An aspartate on one helix of the target, a SufE family protein from Chloroflexota, placed a negative charge among the hydrophobic side chains of the binding site. The binder was a 113-residue nanobody, numbered sequentially along its chain rather than by an antibody convention. All structures and outcomes reported here were computed, and none was measured in a laboratory.

Target sequence: MERLMTPKDYLETIAEDLADLTREEKLLTLRDYGEQLPPMDDTLKTEENMVPGCASATYIVCHHNPDGTLHFIGDSQSFISKGYIYVLTQAFNGCTPQELANSQDYVQAFAEKTGVRLSMIASRANVFERIYHFMQMKALAQ

Starting nanobody: DVQLQASGGGSVQAGGSLRLSCVASQNESHFFSPGWYRQVPGSQRERVALIAGSVPVYAGSVEGRFTISRDNAKNSIYLQMNNLKPEDSAVYYCRALYRRVYWGQGTQVTVSS

Modelled complex:
């Protein structure tokens, strides 16, 4: 068993895995990631939980664990956005609010290195980063 | 809480074959980009092969000679290494990702010329 990774180290590892893939391979991988998301309870699919500016309905819920770390649940009508949610929740579940708040540069670097921002239509250019930003907002709202 | 056990290393002459196995203590269907990496002393660990979603991806130096596969029923990932060369000598580590990165303990592969 090797050492535990920070959100930064996790995102950099996944970016490295994806960066060498073709566009088709990246999309298949994101779809496969999204299939691992558990379905979200429909009672949680409210306007307050909806990520603004996404073409497909996308939802994020944040819970605070007793130890002060965060737990996110998410869902989307878009298979690609489900894949983004999977990557972000795998990176940040169990992190502190401060770790989440300090990760803007790592999230931007991930999007640039993997080309996920560039592989989307212009109106979707920042969907990965929008979900991350909304996660920050949900974590603060308590 | 996930443990990976790598095995199947050994010594072979150039042109030989080895099959590496990596058994996970938990269901591998949840691991993304499971893969094999190798390291020689004094160098950084390098990627040999991974399965991205359902697609196997190989380093150029091993393409056509190595085959990665998984058997979810056995919680296992395999690396079939054919036509081995001395430059393939290294410690081989399996890797799995599930919220964190997990590494096996490594298995030594030694290819003599």

In the starting model, that aspartate, target D17, formed a salt bridge with binder R95 in CDR3, while framework R47 paired with target D20. CDR1 lay against target D17, Y33, Q36 and Y86, and CDR2 against target L21, E25, T29 and D32. Each round was compared with the parent sequence, meaning the best design up to that point.

## Round 1: L97N, R99H and V101T

With L97N, R99H and V101T in CDR3, the binder was predicted to grip the target about as tightly as the parent sequence. The pose shifted. Binder residue 97 moved from target I14 to M5, residue 99 exchanged target Q90 and N93 for L4 and a hydrogen bond to E2, and T101 only grazed target M5. Gains and losses apparently balanced, and the parent was retained.

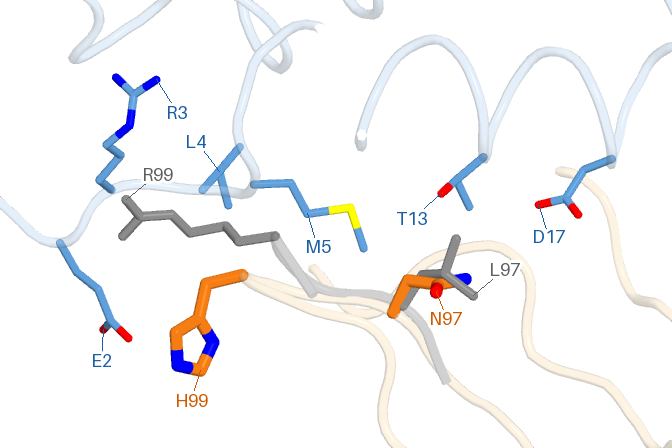
R99H and L97N near target E2, L4 and M5, with the old binder laid onto the new pose, old side chains in gray, new ones in orange and target residues in blue. These views use one predicted model apiece and draw its polar contacts as dashes; the text goes by what most predictions agree on, which may be fewer bonds.

## Round 2: R95S and Y98R

The predicted binding call for R95S and Y98R in CDR3 was a large loss. No reliable pose emerged. Binder Y98 had only brushed target Y86, whereas R95 had supplied the salt bridge to target D17. Serine cannot replace that charge, making R95S the likelier cause, although this round did not separate the two. Both were discarded.

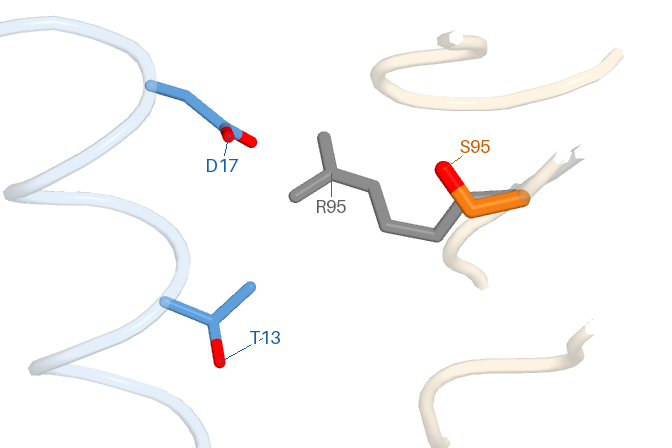
R95S with target T13 and D17.

## Round 3: L97F

Against the parent sequence, L97F was predicted to bind more strongly. Leucine at this CDR3 position had rested on target I14, while phenylalanine also reached M5, Y10 and T13. The broad ring probably covered this largely nonpolar patch more fully. Binder F32 also gained target Y10 and Q90, and binder L50 met target D17. L97F was carried forward.

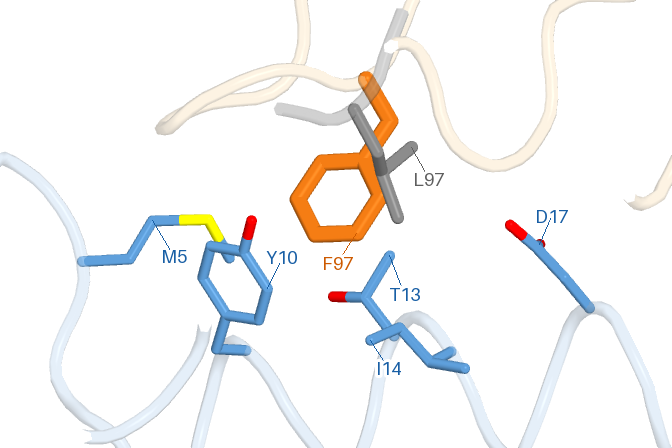
L97F with target M5, Y10, T13, I14 and D17.

## Round 4: H30R

Once H30R was made in CDR1, the modelled grip was about as tight as before. Histidine had hydrogen-bonded to target Y86 in the parent model, whereas arginine merely skimmed target Q36 and Y86. That bond therefore seemed to contribute little. The parent sequence stood.

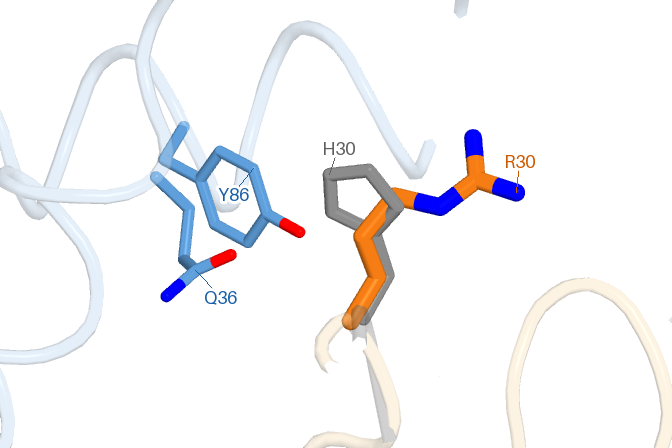
H30R with target Q36 and Y86.

## Round 5: S33T, G53D and F97M

For S33T, G53D and F97M, the computed call was a large loss, with no dependable pose. In the parent, CDR1 S33 hydrogen-bonded to target D17, CDR2 G53 lay close to target D32, and F97 covered the nonpolar patch. Crowding the hydrogen bond, bringing like charges together or removing the ring could each have hurt. None of the substitutions was kept.

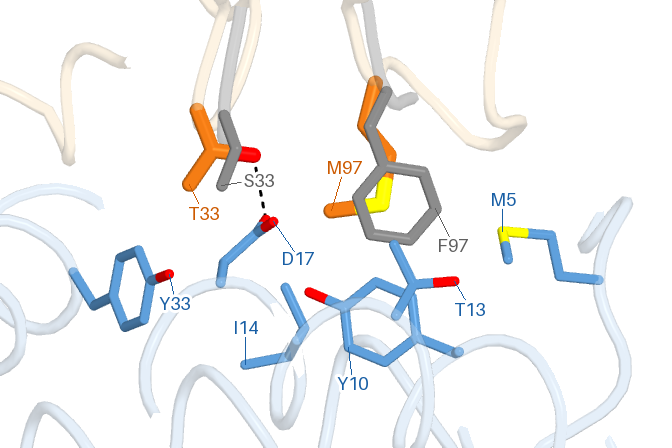
F97M and S33T with target M5, Y10, I14, D17 and Y33.

## Round 6: G53I, V55E and R99Y

G53I, V55E and R99Y together were predicted to bind far more weakly than the parent sequence. The complex could not be placed with confidence. Binder V55 in CDR2 had leaned on target E25, so a glutamate there risked repulsion, while isoleucine added bulk near target T29, D32 and Y33. Binder R99 had made only marginal contacts. The set was dropped without a clear culprit.

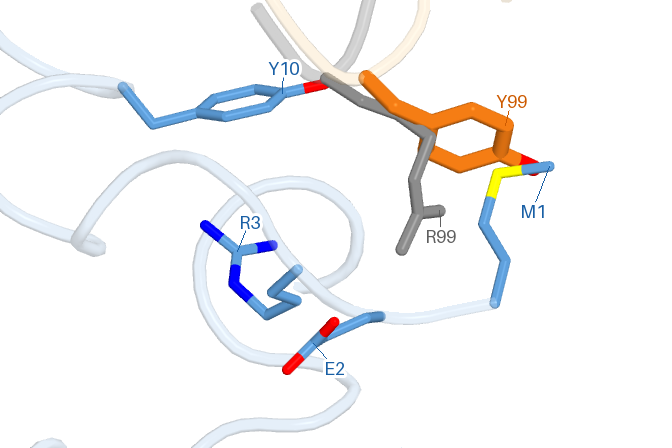
R99Y near target M1, E2, R3 and Y10, with the variant laid onto the earlier design's pose.

## Round 7: V55T and V57Y

With V55T and V57Y in CDR2, the binder was expected to hold the target more loosely. Binder Y57 still met target L21, as valine had, but T55 left target E25 and only grazed D32. Binder F32 also lost target Y10 and Q90, suggesting a disturbance beyond CDR2. Neither substitution was retained.

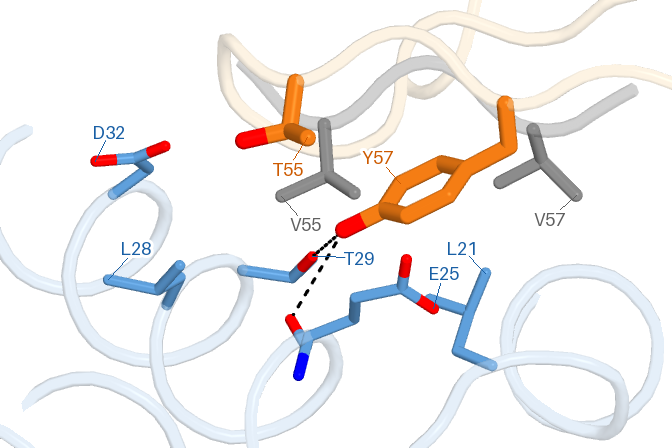
V55T and V57Y with target L21, E25, T29 and D32.

## Round 8: F32Y

The predicted call for F32Y in CDR1 was a loss. Tyrosine kept target Y33 and Y86 and added Q36, but gave up Y10, I14 and Q90. The extra hydroxyl may have been hard to accommodate among these side chains, displacing the ring. The parent sequence was unchanged.

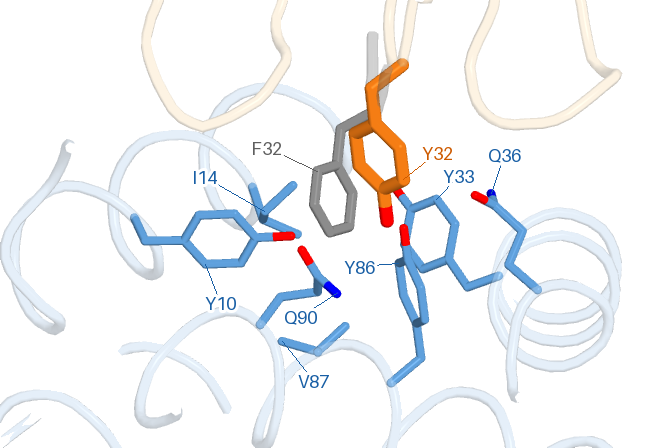
F32Y with target Y10, I14, Y33, Q36, Y86 and Q90.

## Round 9: G53I

Relative to the parent sequence, G53I alone was far weaker in predicted binding. Isoleucine pressed against target D32, which glycine had only brushed. Hydrogen bonds from binder S33 to target D17 and from the binder A52 backbone to target T29 disappeared. A side chain here probably wedged the surfaces apart, which could also have contributed in rounds 5 and 6. Glycine stayed.

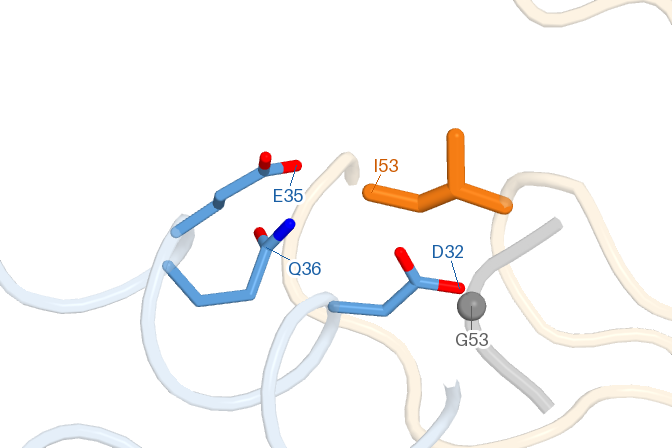
G53I near target D32, E35 and Q36, with the old binder laid onto the new pose.

## Round 10: R95A

Once R95A was made, the binder was predicted to grip far more loosely, and no trustworthy pose remained. Alanine removed the salt bridge to target D17. As the only change, it supported the inference from round 2 that this charge pair anchored the interface. Arginine was retained.

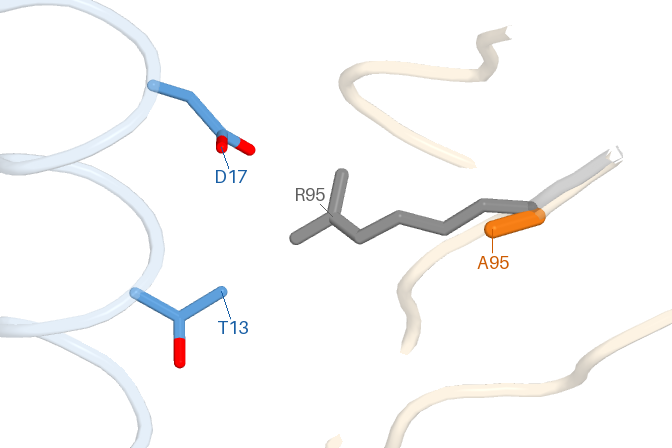
R95A near target T13 and D17, with the variant laid onto the earlier design's pose.

## Round 11: V57I

The computed call for V57I in CDR2 was essentially no change. Isoleucine lay against target L21 just as valine had, so its extra carbon apparently added little. In CDR3, binder R99 gained a backbone hydrogen bond with target M5, and R100 moved from target L4 to E2. The substitution was not adopted.

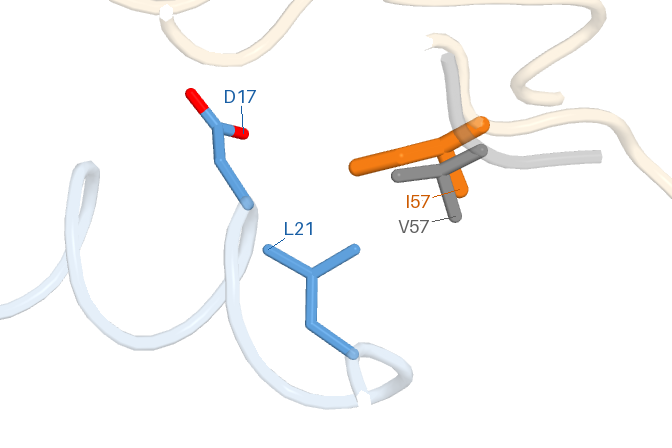
V57I with target D17 and L21.

## Round 12: A52P, Y98L and R100N

Compared with the parent sequence, A52P, Y98L and R100N gave stronger predicted binding. In CDR3, R100 had rested on target L4, whereas N100 hydrogen-bonded to target E2 and the backbone of R3 and M5. A short amide suits such exposed backbone groups. Binder Y102 also bonded to target E2, while L98 made little contact.

In CDR2, P52 met target L21, and its backbone hydrogen bond went to target Y33 where alanine's had gone to T29. No substitution could be credited alone, and all three were carried forward.

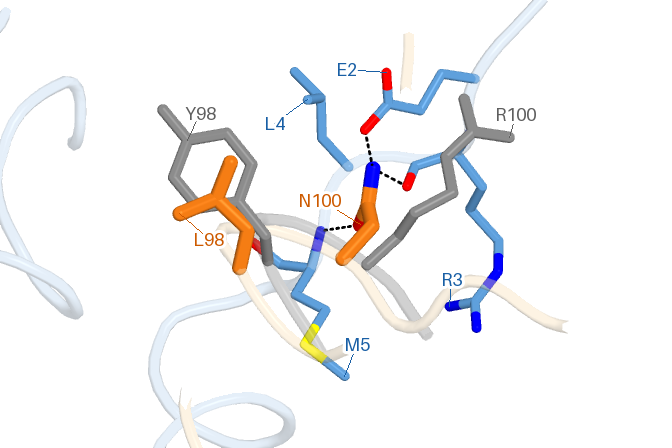
R100N and Y98L with target E2, R3, L4 and M5.

## Round 13: F32A and V57S

With F32A and V57S, the binder was predicted to grip more tightly than the parent sequence. Binder F32 had contacted target I14, Y33 and Y86. Alanine kept only Y33 but formed a backbone hydrogen bond to it, as binder P52 lost its own. Binder S57 largely withdrew from target L21, and R99 gained contact with target N93.

Smaller side chains may have let the loops settle closer, consistent with the predicted loss for the bulkier F32Y, but their separate effects were unknown. Both entered the parent sequence.

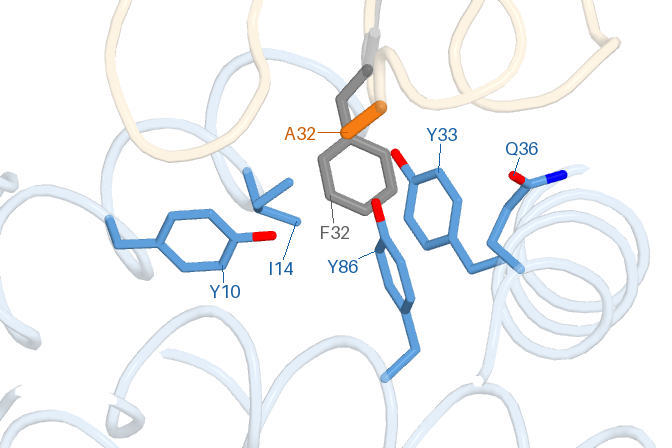
F32A with target Y10, I14, Y33, Q36 and Y86.

## Round 14: P34T

The predicted call for P34T in CDR1 was a gain. Neither proline nor threonine touched the target consistently, and the only new contact joined binder H30 to target Q36. Direct contacts did not explain the result, though releasing proline's backbone constraint may have helped the loop. P34T was kept.

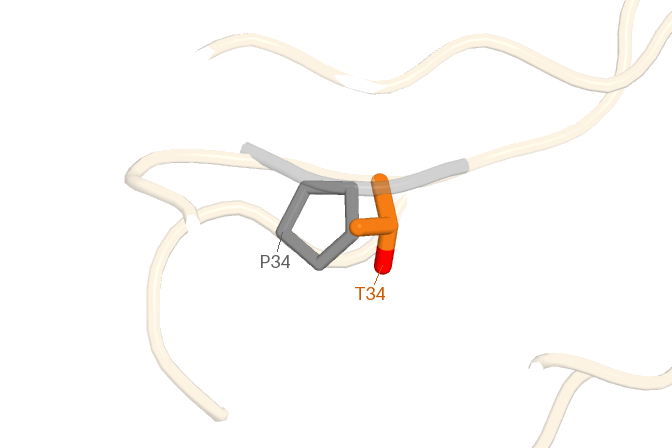
P34T, with no target residue close enough to be drawn.

## Round 15: P52G and F97W

Against the parent sequence, P52G and F97W were computed to bind far more weakly. Binder G52 lost proline's contacts with target L18 and L21 and its backbone hydrogen bond to T29. Binder W97 covered the same patch as phenylalanine and added a hydrogen bond to target D17, but binder R99 lost target L4, and N100 lost its bond to the target M5 backbone. A looser CDR2, an oversized ring or both may have been responsible. The pair was rejected.

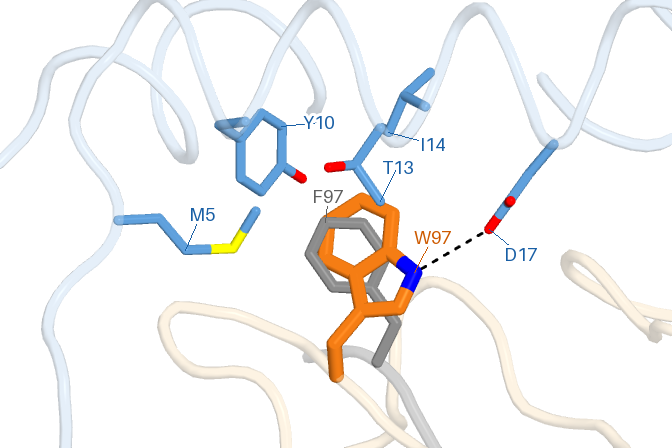
F97W with target M5, Y10, T13, I14 and D17.

## Round 16: F31Y, V55A and R99L

Once F31Y, V55A and R99L were made, the predicted grip loosened. Binder residue 31 in CDR1 had no stable contact in either form, and A55 lost valine's contact with target E25. Binder L99 still met target L4 and Q90, but its nonpolar side chain could not replace arginine's hydrogen bonds to the target Q90 and N93 backbone. Either lost interaction could have mattered, and the parent sequence stood.

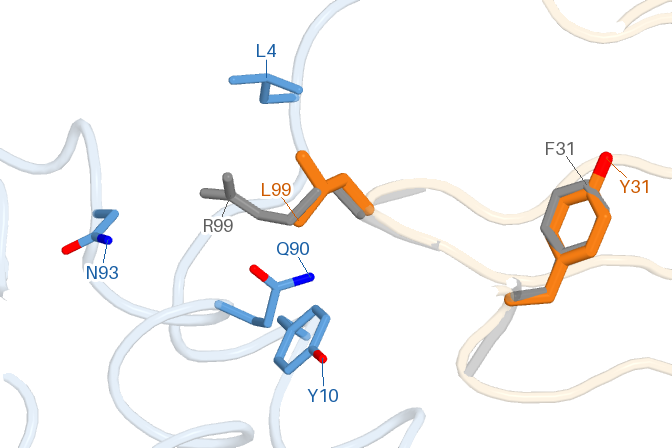
R99L and F31Y with target L4, Y10, Q90 and N93.

## Round 17: H30I

The modelled call for H30I was about no change. Histidine had rested against target Q36, while isoleucine only skimmed Q36 and Y86. As with H30R, weakening this contact appeared to cost little. Histidine remained.

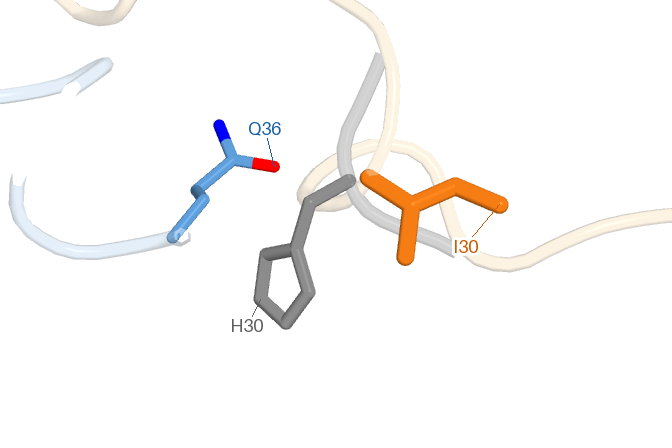
H30I with target Q36.

## The resulting design and the target's preferences

The best design came from round 14 and carried F32A, P34T, A52P, V57S, L97F, Y98L and R100N. Its interface was modelled with confidence, and it was predicted to bind far better than the starting nanobody.

Final sequence: DVQLQASGGGSVQAGGSLRLSCVASQNESHFASTGWYRQVPGSQRERVALIPGSVPSYAGSVEGRFTISRDNAKNSIYLQMNNLKPEDSAVYYCRAFLRNVYWGQGTQVTVSS

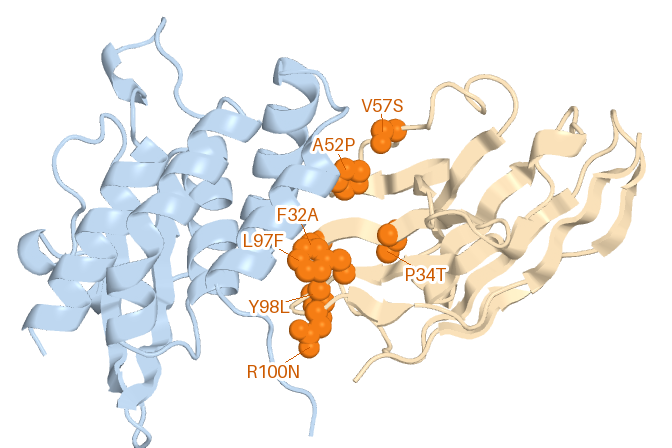
The whole final complex, with the target in pale blue, the binder in pale orange and side chains that differ from the start as orange spheres.

The predictions most clearly favored arginine at binder position 95 opposite target D17, phenylalanine at 97 over target M5, Y10, T13 and I14, and glycine at 53 near target D32. They also preferred threonine to proline at 34. Binder S33 and R47 supplied polar and charged partners for target D17 and D20, though neither was tested alone.

Evidence from combined substitutions favored small residues at binder positions 32 and 57, proline at 52 against target L18 and L21, and valine at 55 against target E25. It also favored hydrogen-bonding side chains at 99 and 100, where arginine and asparagine reached the target's backbone. Position 30 was tolerant. The changes to avoid, according to the predictions, were removing the charge at 95, adding bulk at 53, placing tyrosine at 32, and combining glycine at 52 with tryptophan at 97.